Engineer: An arginine stands out on one loop of this site, with a small hydrophobic patch nearby. The target is the molybdopterin synthase sulfur carrier subunit from Breoghania, and the binder is a nanobody.

Target: MSETNLTSPVGTRRIQLRAGLVERAAMPFLDIPVPAQASAAALRAGIAEAYPELADVLGGCLLIAGDRVLGEDETVSAGMPLALVPPMRGG

Starting nanobody: QVQLVESGGGLVQSGDSLRLSCTASGRLSDIVNTGWYRQAPGKRRELVADINIGGDTEYADSVKGRFTISRDNTKDTVYLQMNSLKPEDTAVYYCNALSLIERRMYWGKGTQVTVSS

This is the structural model for those sequences.
Amino acid sequence: MSETNLTSPVGTRRIQLRAGLVERAAMPFLDIPVPAQASAAALRAGIAEAYPELADVLGGCLLIAGDRVLGEDETVSAGMPLALVPPMRGG
Amino acid sequence: QVQLVESGGGLVQSGDSLRLSCTASGRLSDIVNTGWYRQAPGKRRELVADINIGGDTEYADSVKGRFTISRDNTKDTVYLQMNSLKPEDTAVYYCNALSLIERRMYWGKGTQVTVSS
């Protein structure tokens, strides 16, 4: 069986890392394969699978889509800018 | 609402320094991350420098060692000290801030930095 051109999953998403995460990841962004419309939960699972070194902190991180913090059950459209921010939880 | 106003841009020569300021019209203490992005003509906007409320900083590789971000909460202001400027640093520089209380990101209008060779 010849190998077919396995294109990236429906949406390879680039996630910008903000201060507090870049050193741990050793890179300024993440590229993860997710569906074009992925939930915050799916994004976190994809990050944890592709980048195990971040798994322990992901539950406390905020996912940003466009100009807002993404709620856990919300989905993002393809092409919407994504960022991951370590939380400053004090309350 | 938070409004961000950048200042300090201008035309300089290669090797010069500039200091950009970004002043928030709301409470900067409610802002957990602030940063500077830049966008050169025909390019996508890129994160140049980032600082969080805990003092962690991060820089794009192209500016490490030349740029320094800092934060003054008493003046609700974030600074970008840009040393050893190069023509490739020419761009509009935008301040960006994340508010946890409002759960959204804010952007300034941008300030032009132009570095001639």
């Amino acid at each position: 069986m010849s190998e077919t051109n396995l294109t990236s999953p429906v949406g390879t998403r680039r996630i910008q890392l903000r201060a507090g995460l870049v050193e741990r990841a050793a890179m300024p962004f993440l590229d993860i394969p997710v569906p074009a419309q992925a939930s915050a939960a799916a994004l976190r699972a994809g990050i944890a699978e592709a980048y195990p070194e971040l798994a322990d902190v992901l539950g406390g991180c905020l996912l940003i889509a466009g100009d807002r913090v993404l709620g856990e059950d919300e989905t993002v459209s393809a092409g919407m800018p994504l960022a991951l921010v370590p939380p400053m939880r004090g309350g | 609402q938070v409004q961000l106003v950048e200042s300090g841009g201008g035309l300089v020569q290669s090797g010069d320094s500039l200091r950009l300021s970004c002043t928030a019209s709301g409470r900067l203490s409610d802002i957990v991350n602030t940063g500077w992005y830049r966008q050169a003509p025909g390019k996508r906007r890129e994160l140049v420098a980032d600082i969080n409320i805990g003092g962690d900083t991060e820089y794009a590789d192209s500016v490490k060692g030349r740029f320094t971000i800092s934060r003054d909460n008493t003046k609700d202001t974030v600074y970008l000290q840009m040393n050893s400027l190069k023509p490739e640093d020419t761009a509009v520089y935008y301040c960006n801030a994340l508010s946890l209380i409002e759960r959204r990101m804010y952007w300034g209008k941008g300030t032009q930095v132009t570095v001639s060779s």

How do they meet?

Analyst: Every structure and outcome here is computed, not measured. Numbering is sequential, not an antibody scheme. That arginine, target R18, forms a salt bridge with binder D50. CDR2 covers target A19, G20 and V22, CDR3 lies along L62, I64, D67 and V69, and CDR1 reaches M88.

Engineer: Start with N33I+I53S+G54W. Binder N33 grazes target R18, A19 and V85, I53 rests on M88, and G54 has no steady contact.

Analyst: Predicted binding is improved, making this the baseline. I33 settles against those same three residues, S53 only brushes M88, and W54 covers M88 and R89. Binder Y37 gains a hydrogen bond to R18 and D56 a salt bridge to R89, while L100 leaves L62. Added hydrophobic burial probably helps, though no edit is isolated.

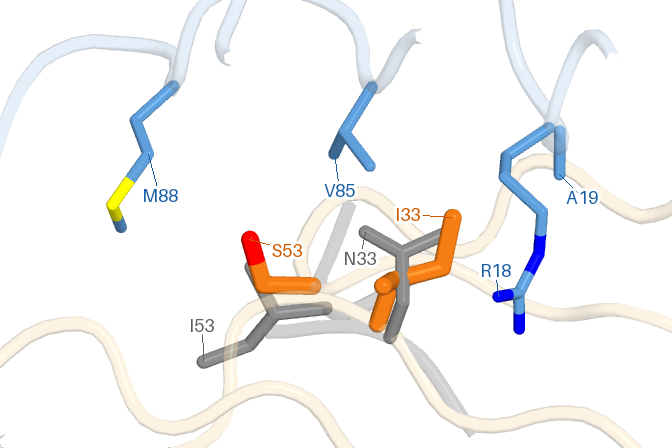
N33I and I53S near target R18, A19, V85 and M88, with old side chains gray, new ones orange and target residues blue. Only one of the repeated predictions is pictured each time, with dashes for its possible hydrogen bonds; the text follows the consensus of the predictions, so the two can differ.

Engineer: What about V32L+S53P+R104T? Binder V32 and, lightly, S53 touch target M88, while R104 pairs with D67.

Analyst: The candidate ranks far worse, with no reliable binding geometry. Threonine cannot keep the salt bridge, and proline may distort CDR2. The baseline stays.

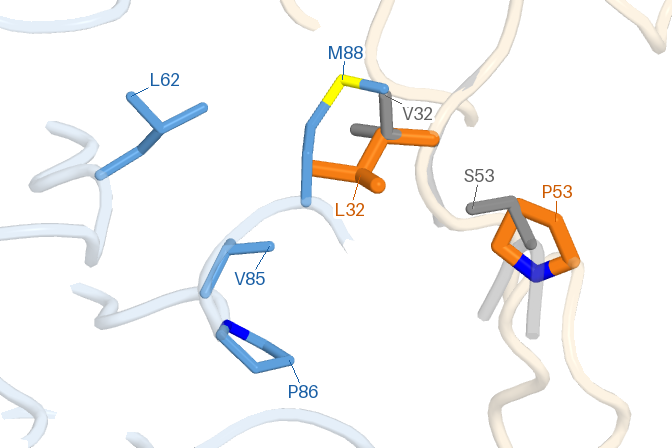
V32L and S53P beside target L62, V85, P86 and M88.

Engineer: And S53T+L98F? Binder S53 skims target M88, and L98 sits against I64 and V85.

Analyst: Predicted binding is sharply reduced, and the placement becomes uncertain. Both edits add bulk, and phenylalanine may overfill the leucine's space.

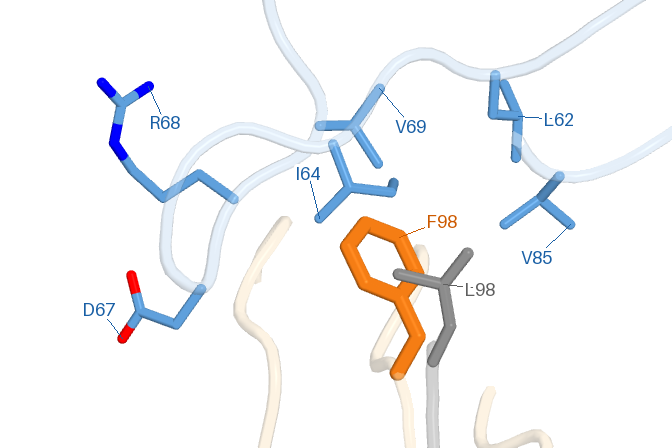
L98F laid onto the baseline pose, near target L62, I64, V69 and V85.

Engineer: Next is N96Y+M105L. Binder N96 hydrogen-bonds to target R18. M105 contacts I64 and D67, pairing backbones with the latter.

Analyst: The pair is predicted to be strongly deleterious. No dependable complex emerges, but tyrosine could crowd R18, or branched leucine could fit poorly against I64.

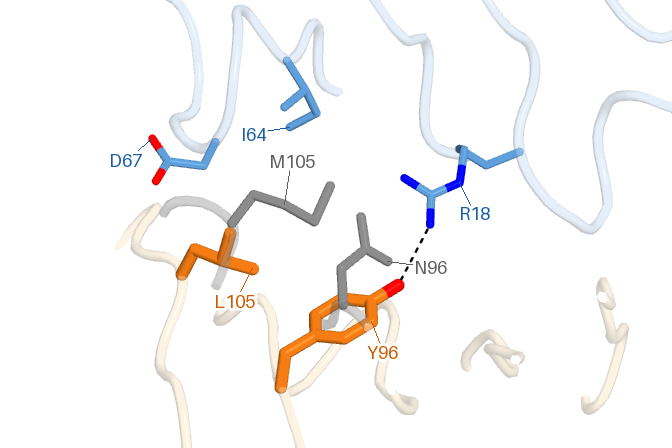
M105L and N96Y with target R18, I64 and D67.

Engineer: How does I51V+D56N+L100I fare? Binder I51 grazes target A19, D56 touches A19 and G20 and pairs with R89, and L100 now meets M88.

Analyst: It ranks far worse, without a trustworthy pose. The edits look conservative, but asparagine removes the charge facing R89, and the other two reshape hydrophobic side chains.

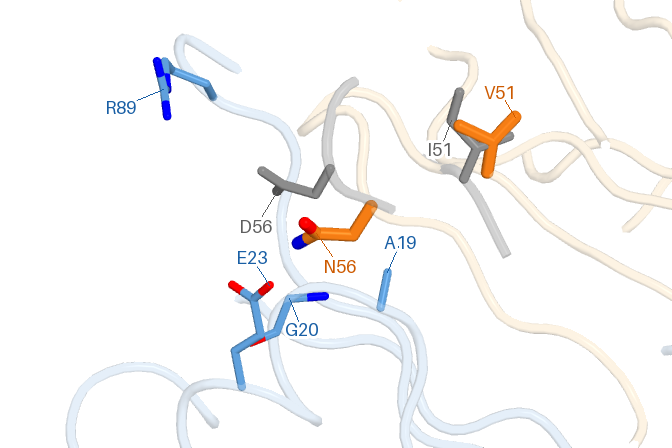
D56N and I51V near target A19, G20, E23 and R89.

Engineer: Take D50Y+L100I. Besides its salt bridge to target R18, binder D50 hydrogen-bonds to the A19 backbone. L100 leans on M88.

Analyst: Predicted binding is greatly reduced, and the docking is unresolved. Losing the carboxylate beside R18 is a plausible cause, although L100I is again a suspect.

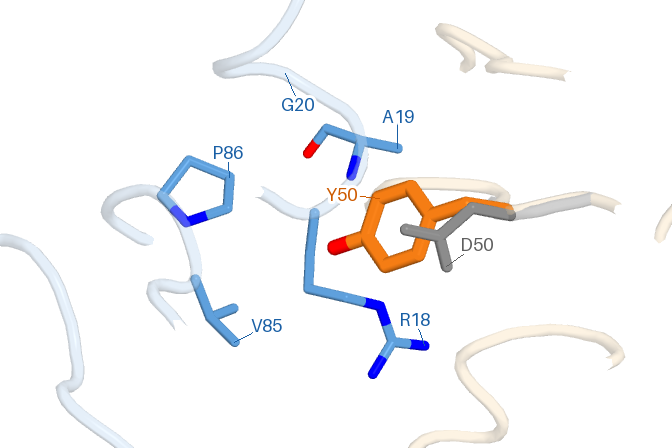
D50Y laid onto the baseline pose, beside target R18, A19, G20, V85 and P86.

Engineer: What of W54R+D56N? Binder W54 covers target M88 and R89, and D56 pairs with R89.

Analyst: This ranks much worse and finds no clear position. Adding a positive charge and removing a negative one beside a target arginine probably introduces repulsion.

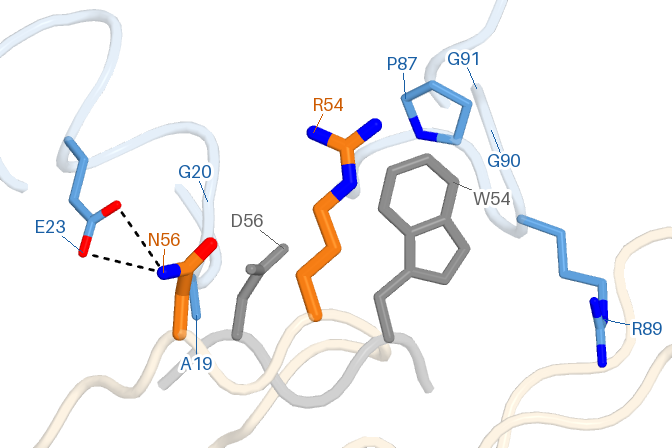
D56N and W54R near target A19, G20, P87 and R89.

Engineer: Then V32I+D50L+L100P. Binder V32 and L100 flank target M88, and D50 holds R18 and A19.

Analyst: The combination is predicted to be highly deleterious, leaving the pose undefined. Leucine cannot replace D50's polar bonds, and proline may bend CDR3.

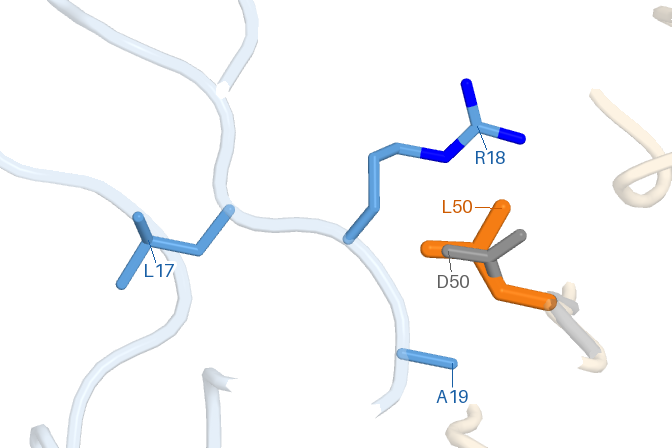
D50L laid onto the baseline pose, beside target L17, R18 and A19.

Engineer: And N52D+M105F? Binder N52 hydrogen-bonds to the target's A19 backbone, and M105 lies on I64 and D67.

Analyst: The candidate ranks far better and becomes the baseline. D52 contacts A19 and P86 and hydrogen-bonds to the G20 backbone, while F105 keeps the methionine's contacts. Binder V32 reaches L62, and S53 closes on M88 and bonds to the R89 backbone. Some packing goes, namely L47 on Q16, D50 on R18 and D56 on A19. A carboxylate accepts backbone NH bonds well and may reseat CDR2, but phenylalanine could share the credit.

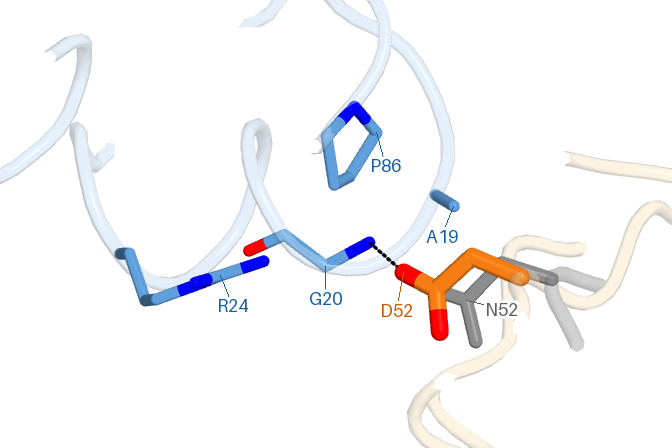
N52D with target A19, G20, R24 and P86.

Engineer: Consider V32S+R104H. Binder V32 spans target L62 and M88, and R104 now lies against R68.

Analyst: Predicted binding is much reduced, with no credible arrangement to inspect. Serine probably serves that hydrophobic patch poorly, and histidine lacks arginine's reach.

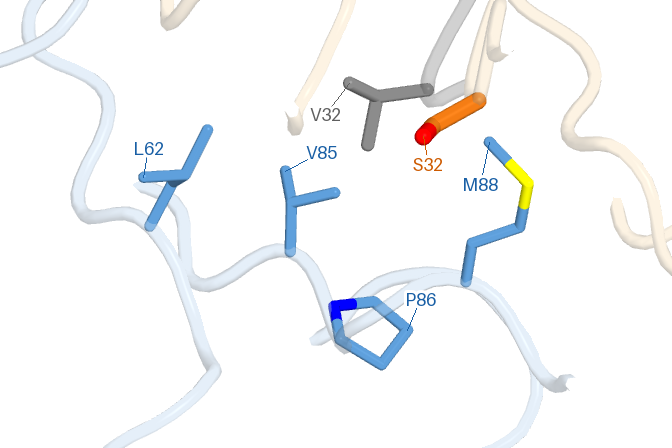
V32S near target L62, V85, P86 and M88.

Engineer: What happens with I33L+W54G? Binder I33 touches target V85. W54 rests on R89 and now hydrogen-bonds to the P87 backbone.

Analyst: It ranks far worse. L33 still touches V85, and G54 makes a backbone hydrogen bond to R89. Salt bridges appear from binder D52 and D56 to R89 and from E58 to R18, but D52's bond to G20 goes, as does packing of D50 on A19 and L98 on V69. The new charge pairs apparently cannot compensate for the missing ring and looser fit.

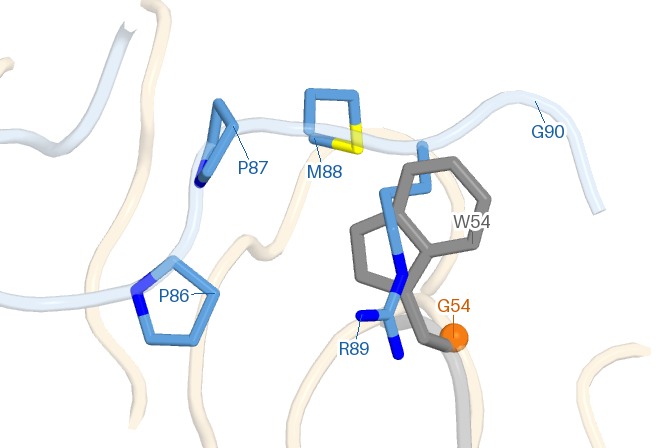
W54G beside target P86, P87, M88, R89 and G90.

Engineer: How about S53N+W54F? Binder S53 touches target M88 and bonds to the R89 backbone, while W54 engages P87 and R89.

Analyst: These edits are predicted to be strongly deleterious. N53 still meets M88, and F54 rests on P87 and R89, but both hydrogen bonds vanish, along with D52's to G20. Phenylalanine lacks the indole NH, so aromatic packing alone may be insufficient.

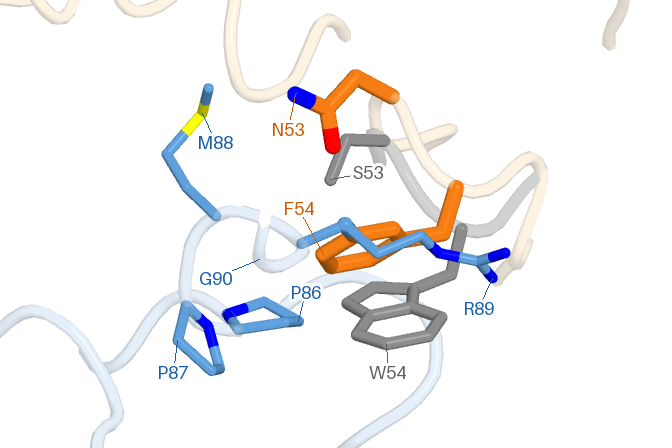
W54F and S53N against target P86, P87, M88, R89 and G90.

Engineer: Now S29A+E58D. Binder S29 brushes target M88. E58 contacts A19 and V22 and hydrogen-bonds to the A19 backbone.

Analyst: Predicted binding is improved, and both edits join the baseline. A29 remains peripheral, D58 keeps the packing without the hydrogen bond, and binder L47 gains contact with R18. The shorter acid may fit more snugly, but the contacts don't clearly explain the gain.

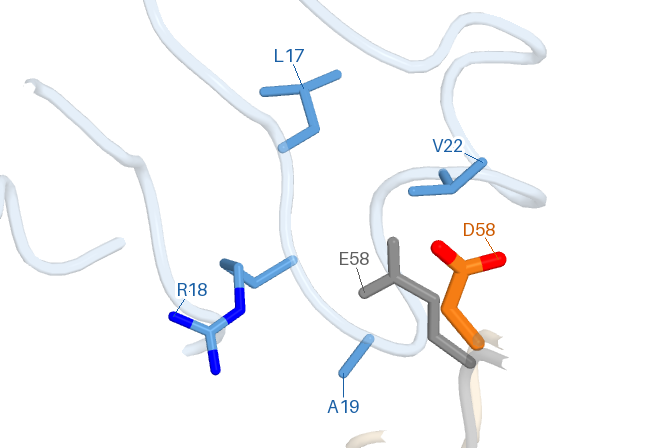
E58D with target L17, R18, A19 and V22.

Engineer: And I51L+W54L? Binder I51 grazes target A19, and W54 holds P87 and R89.

Analyst: That candidate ranks far worse. L51 has no consistent contact, and L54 touches R89 but cannot bond to P87. This again suggests a role for the indole NH, though I51L may also disturb CDR2.

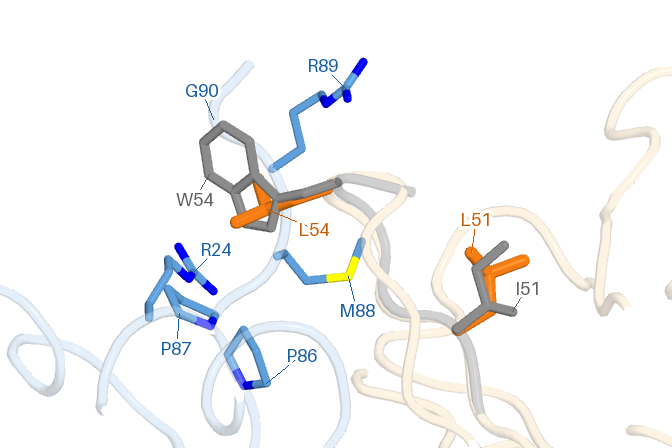
W54L and I51L near target P86, P87, M88 and R89.

Engineer: Take D52F+S53Y+R103K. Binder D52 meets target A19, G20 and P86, S53 meets M88 and R89, and R103 pairs backbones with V69.

Analyst: Predicted binding is severely reduced, and no convincing complex forms. Two large rings probably crowd a turn where small polar residues approach the target backbone. Lysine's part is unclear.

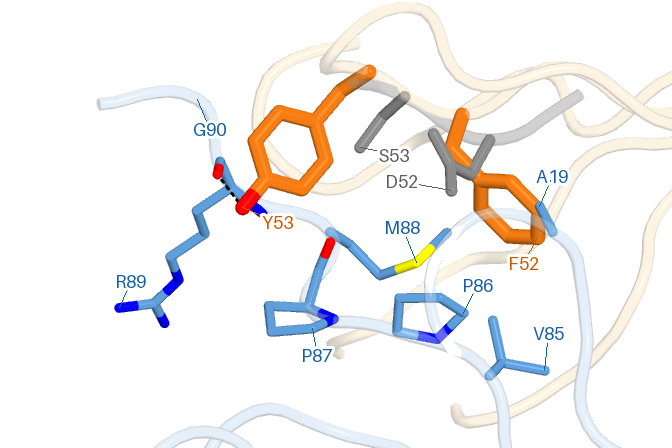
D52F and S53Y near target A19, P86, M88 and R89.

Engineer: What about D50E+D52N? Binder D50 grips target R18 and A19, and D52 bonds to G20.

Analyst: The result ranks much worse, with uncertain placement. Glutamate keeps the charge but may overshoot, while asparagine undoes half of an earlier favorable pair. Either could matter.

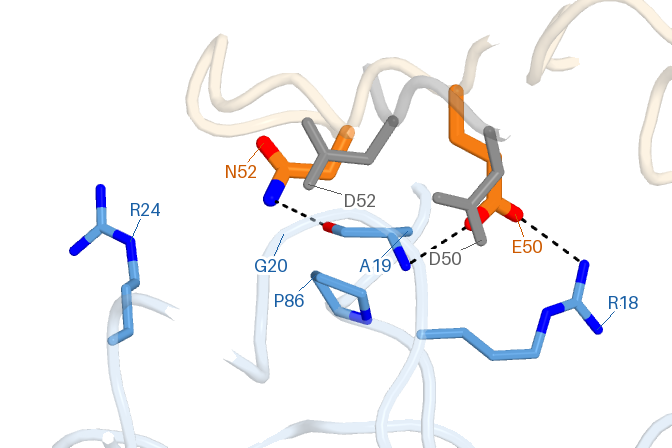
D52N and D50E with target R18, A19, G20, R24 and P86.

Engineer: Next, D50V+S53G+T57D. Binder D50 holds target R18 and A19, S53 contacts M88 and R89, and T57 skims A19 and G20.

Analyst: The set is predicted to be very deleterious and gives no reliable pose. Valine forfeits the salt bridge, and glycine may loosen the turn.

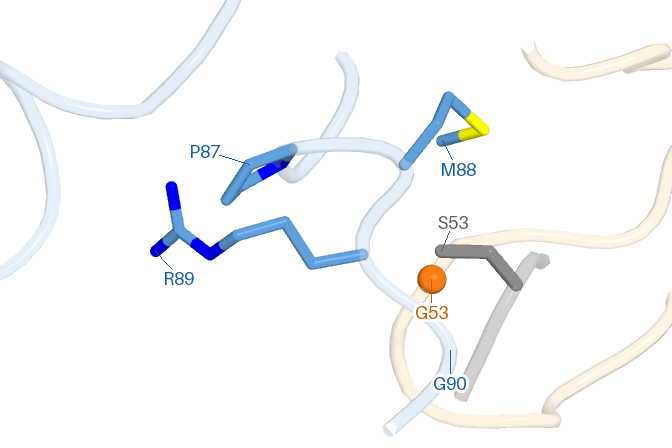
S53G beside target P87, M88, R89 and G90.

Engineer: And I51F+S53E? Binder I51 lightly contacts target A19, and S53 sits at M88 and R89.

Analyst: It ranks far worse, with the docking unsettled. Phenylalanine might disrupt the nanobody's own packing, and glutamate may be too long for serine's backbone bond.

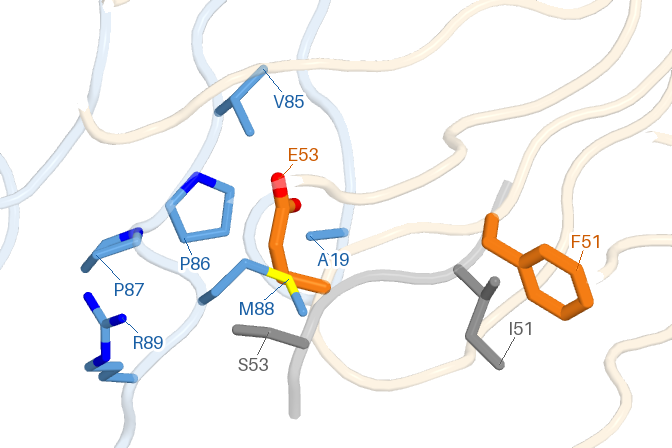
S53E and I51F near target A19, V85, M88 and R89.

Engineer: How does V32I+T57P+D58P do? Binder V32 touches target L62 and M88, T57 skims A19 and G20, and D58 contacts A19 and V22.

Analyst: Predicted binding is greatly reduced, and the geometry is indeterminate. Consecutive prolines remove backbone NH groups and probably deform the strand leaving CDR2.

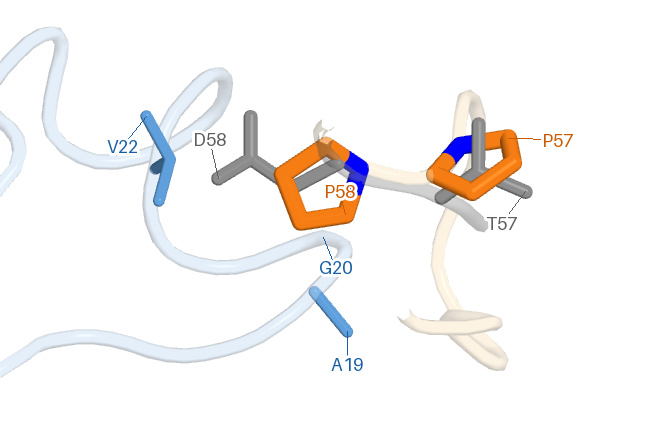
D58P and T57P laid onto the baseline pose, near target A19, G20 and V22.

Engineer: Which design comes out best overall?

Analyst: The one carrying S29A+N33I+N52D+I53S+G54W+E58D+M105F. It ranks far better than the start and has a confidently predicted interface.

Its sequence: QVQLVESGGGLVQSGDSLRLSCTASGRLADIVITGWYRQAPGKRRELVADIDSWGDTDYADSVKGRFTISRDNTKDTVYLQMNSLKPEDTAVYYCNALSLIERRFYWGKGTQVTVSS

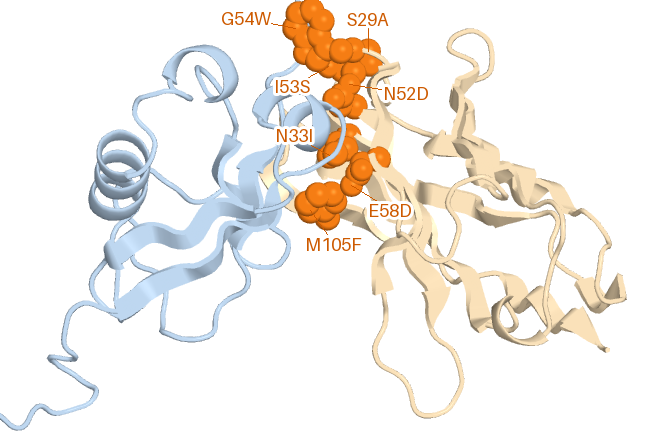
The final complex, with the target pale blue, the binder pale orange and side chains that differ from the start as orange spheres.

Engineer: So what does this target want from a binder?

Analyst: The predictions favor short acids along the target's R18 to V22 stretch: binder D50 for R18 and the A19 backbone, D52 for the G20 backbone, and D56 and D58 alongside. Binder I33, Y37 and L47 help enclose R18.

The target's P87 to R89 tail suits a small hydrogen-bonding serine at binder position 53 and tryptophan at 54, which both packs and donates a bond. Compact hydrophobic V32 and L100 flank target M88. In CDR3, L98 meets target V69, R103 and F105 pair backbones with V69 and D67, and framework W107 also bonds to D67.

Because the edits come in groups, individual effects remain inferences. With that caveat, the predictions argue against replacing D50 or W54, resizing V32, removing negative charge near target R89, placing large rings at binder positions 52 and 53, and putting prolines in the contact loops.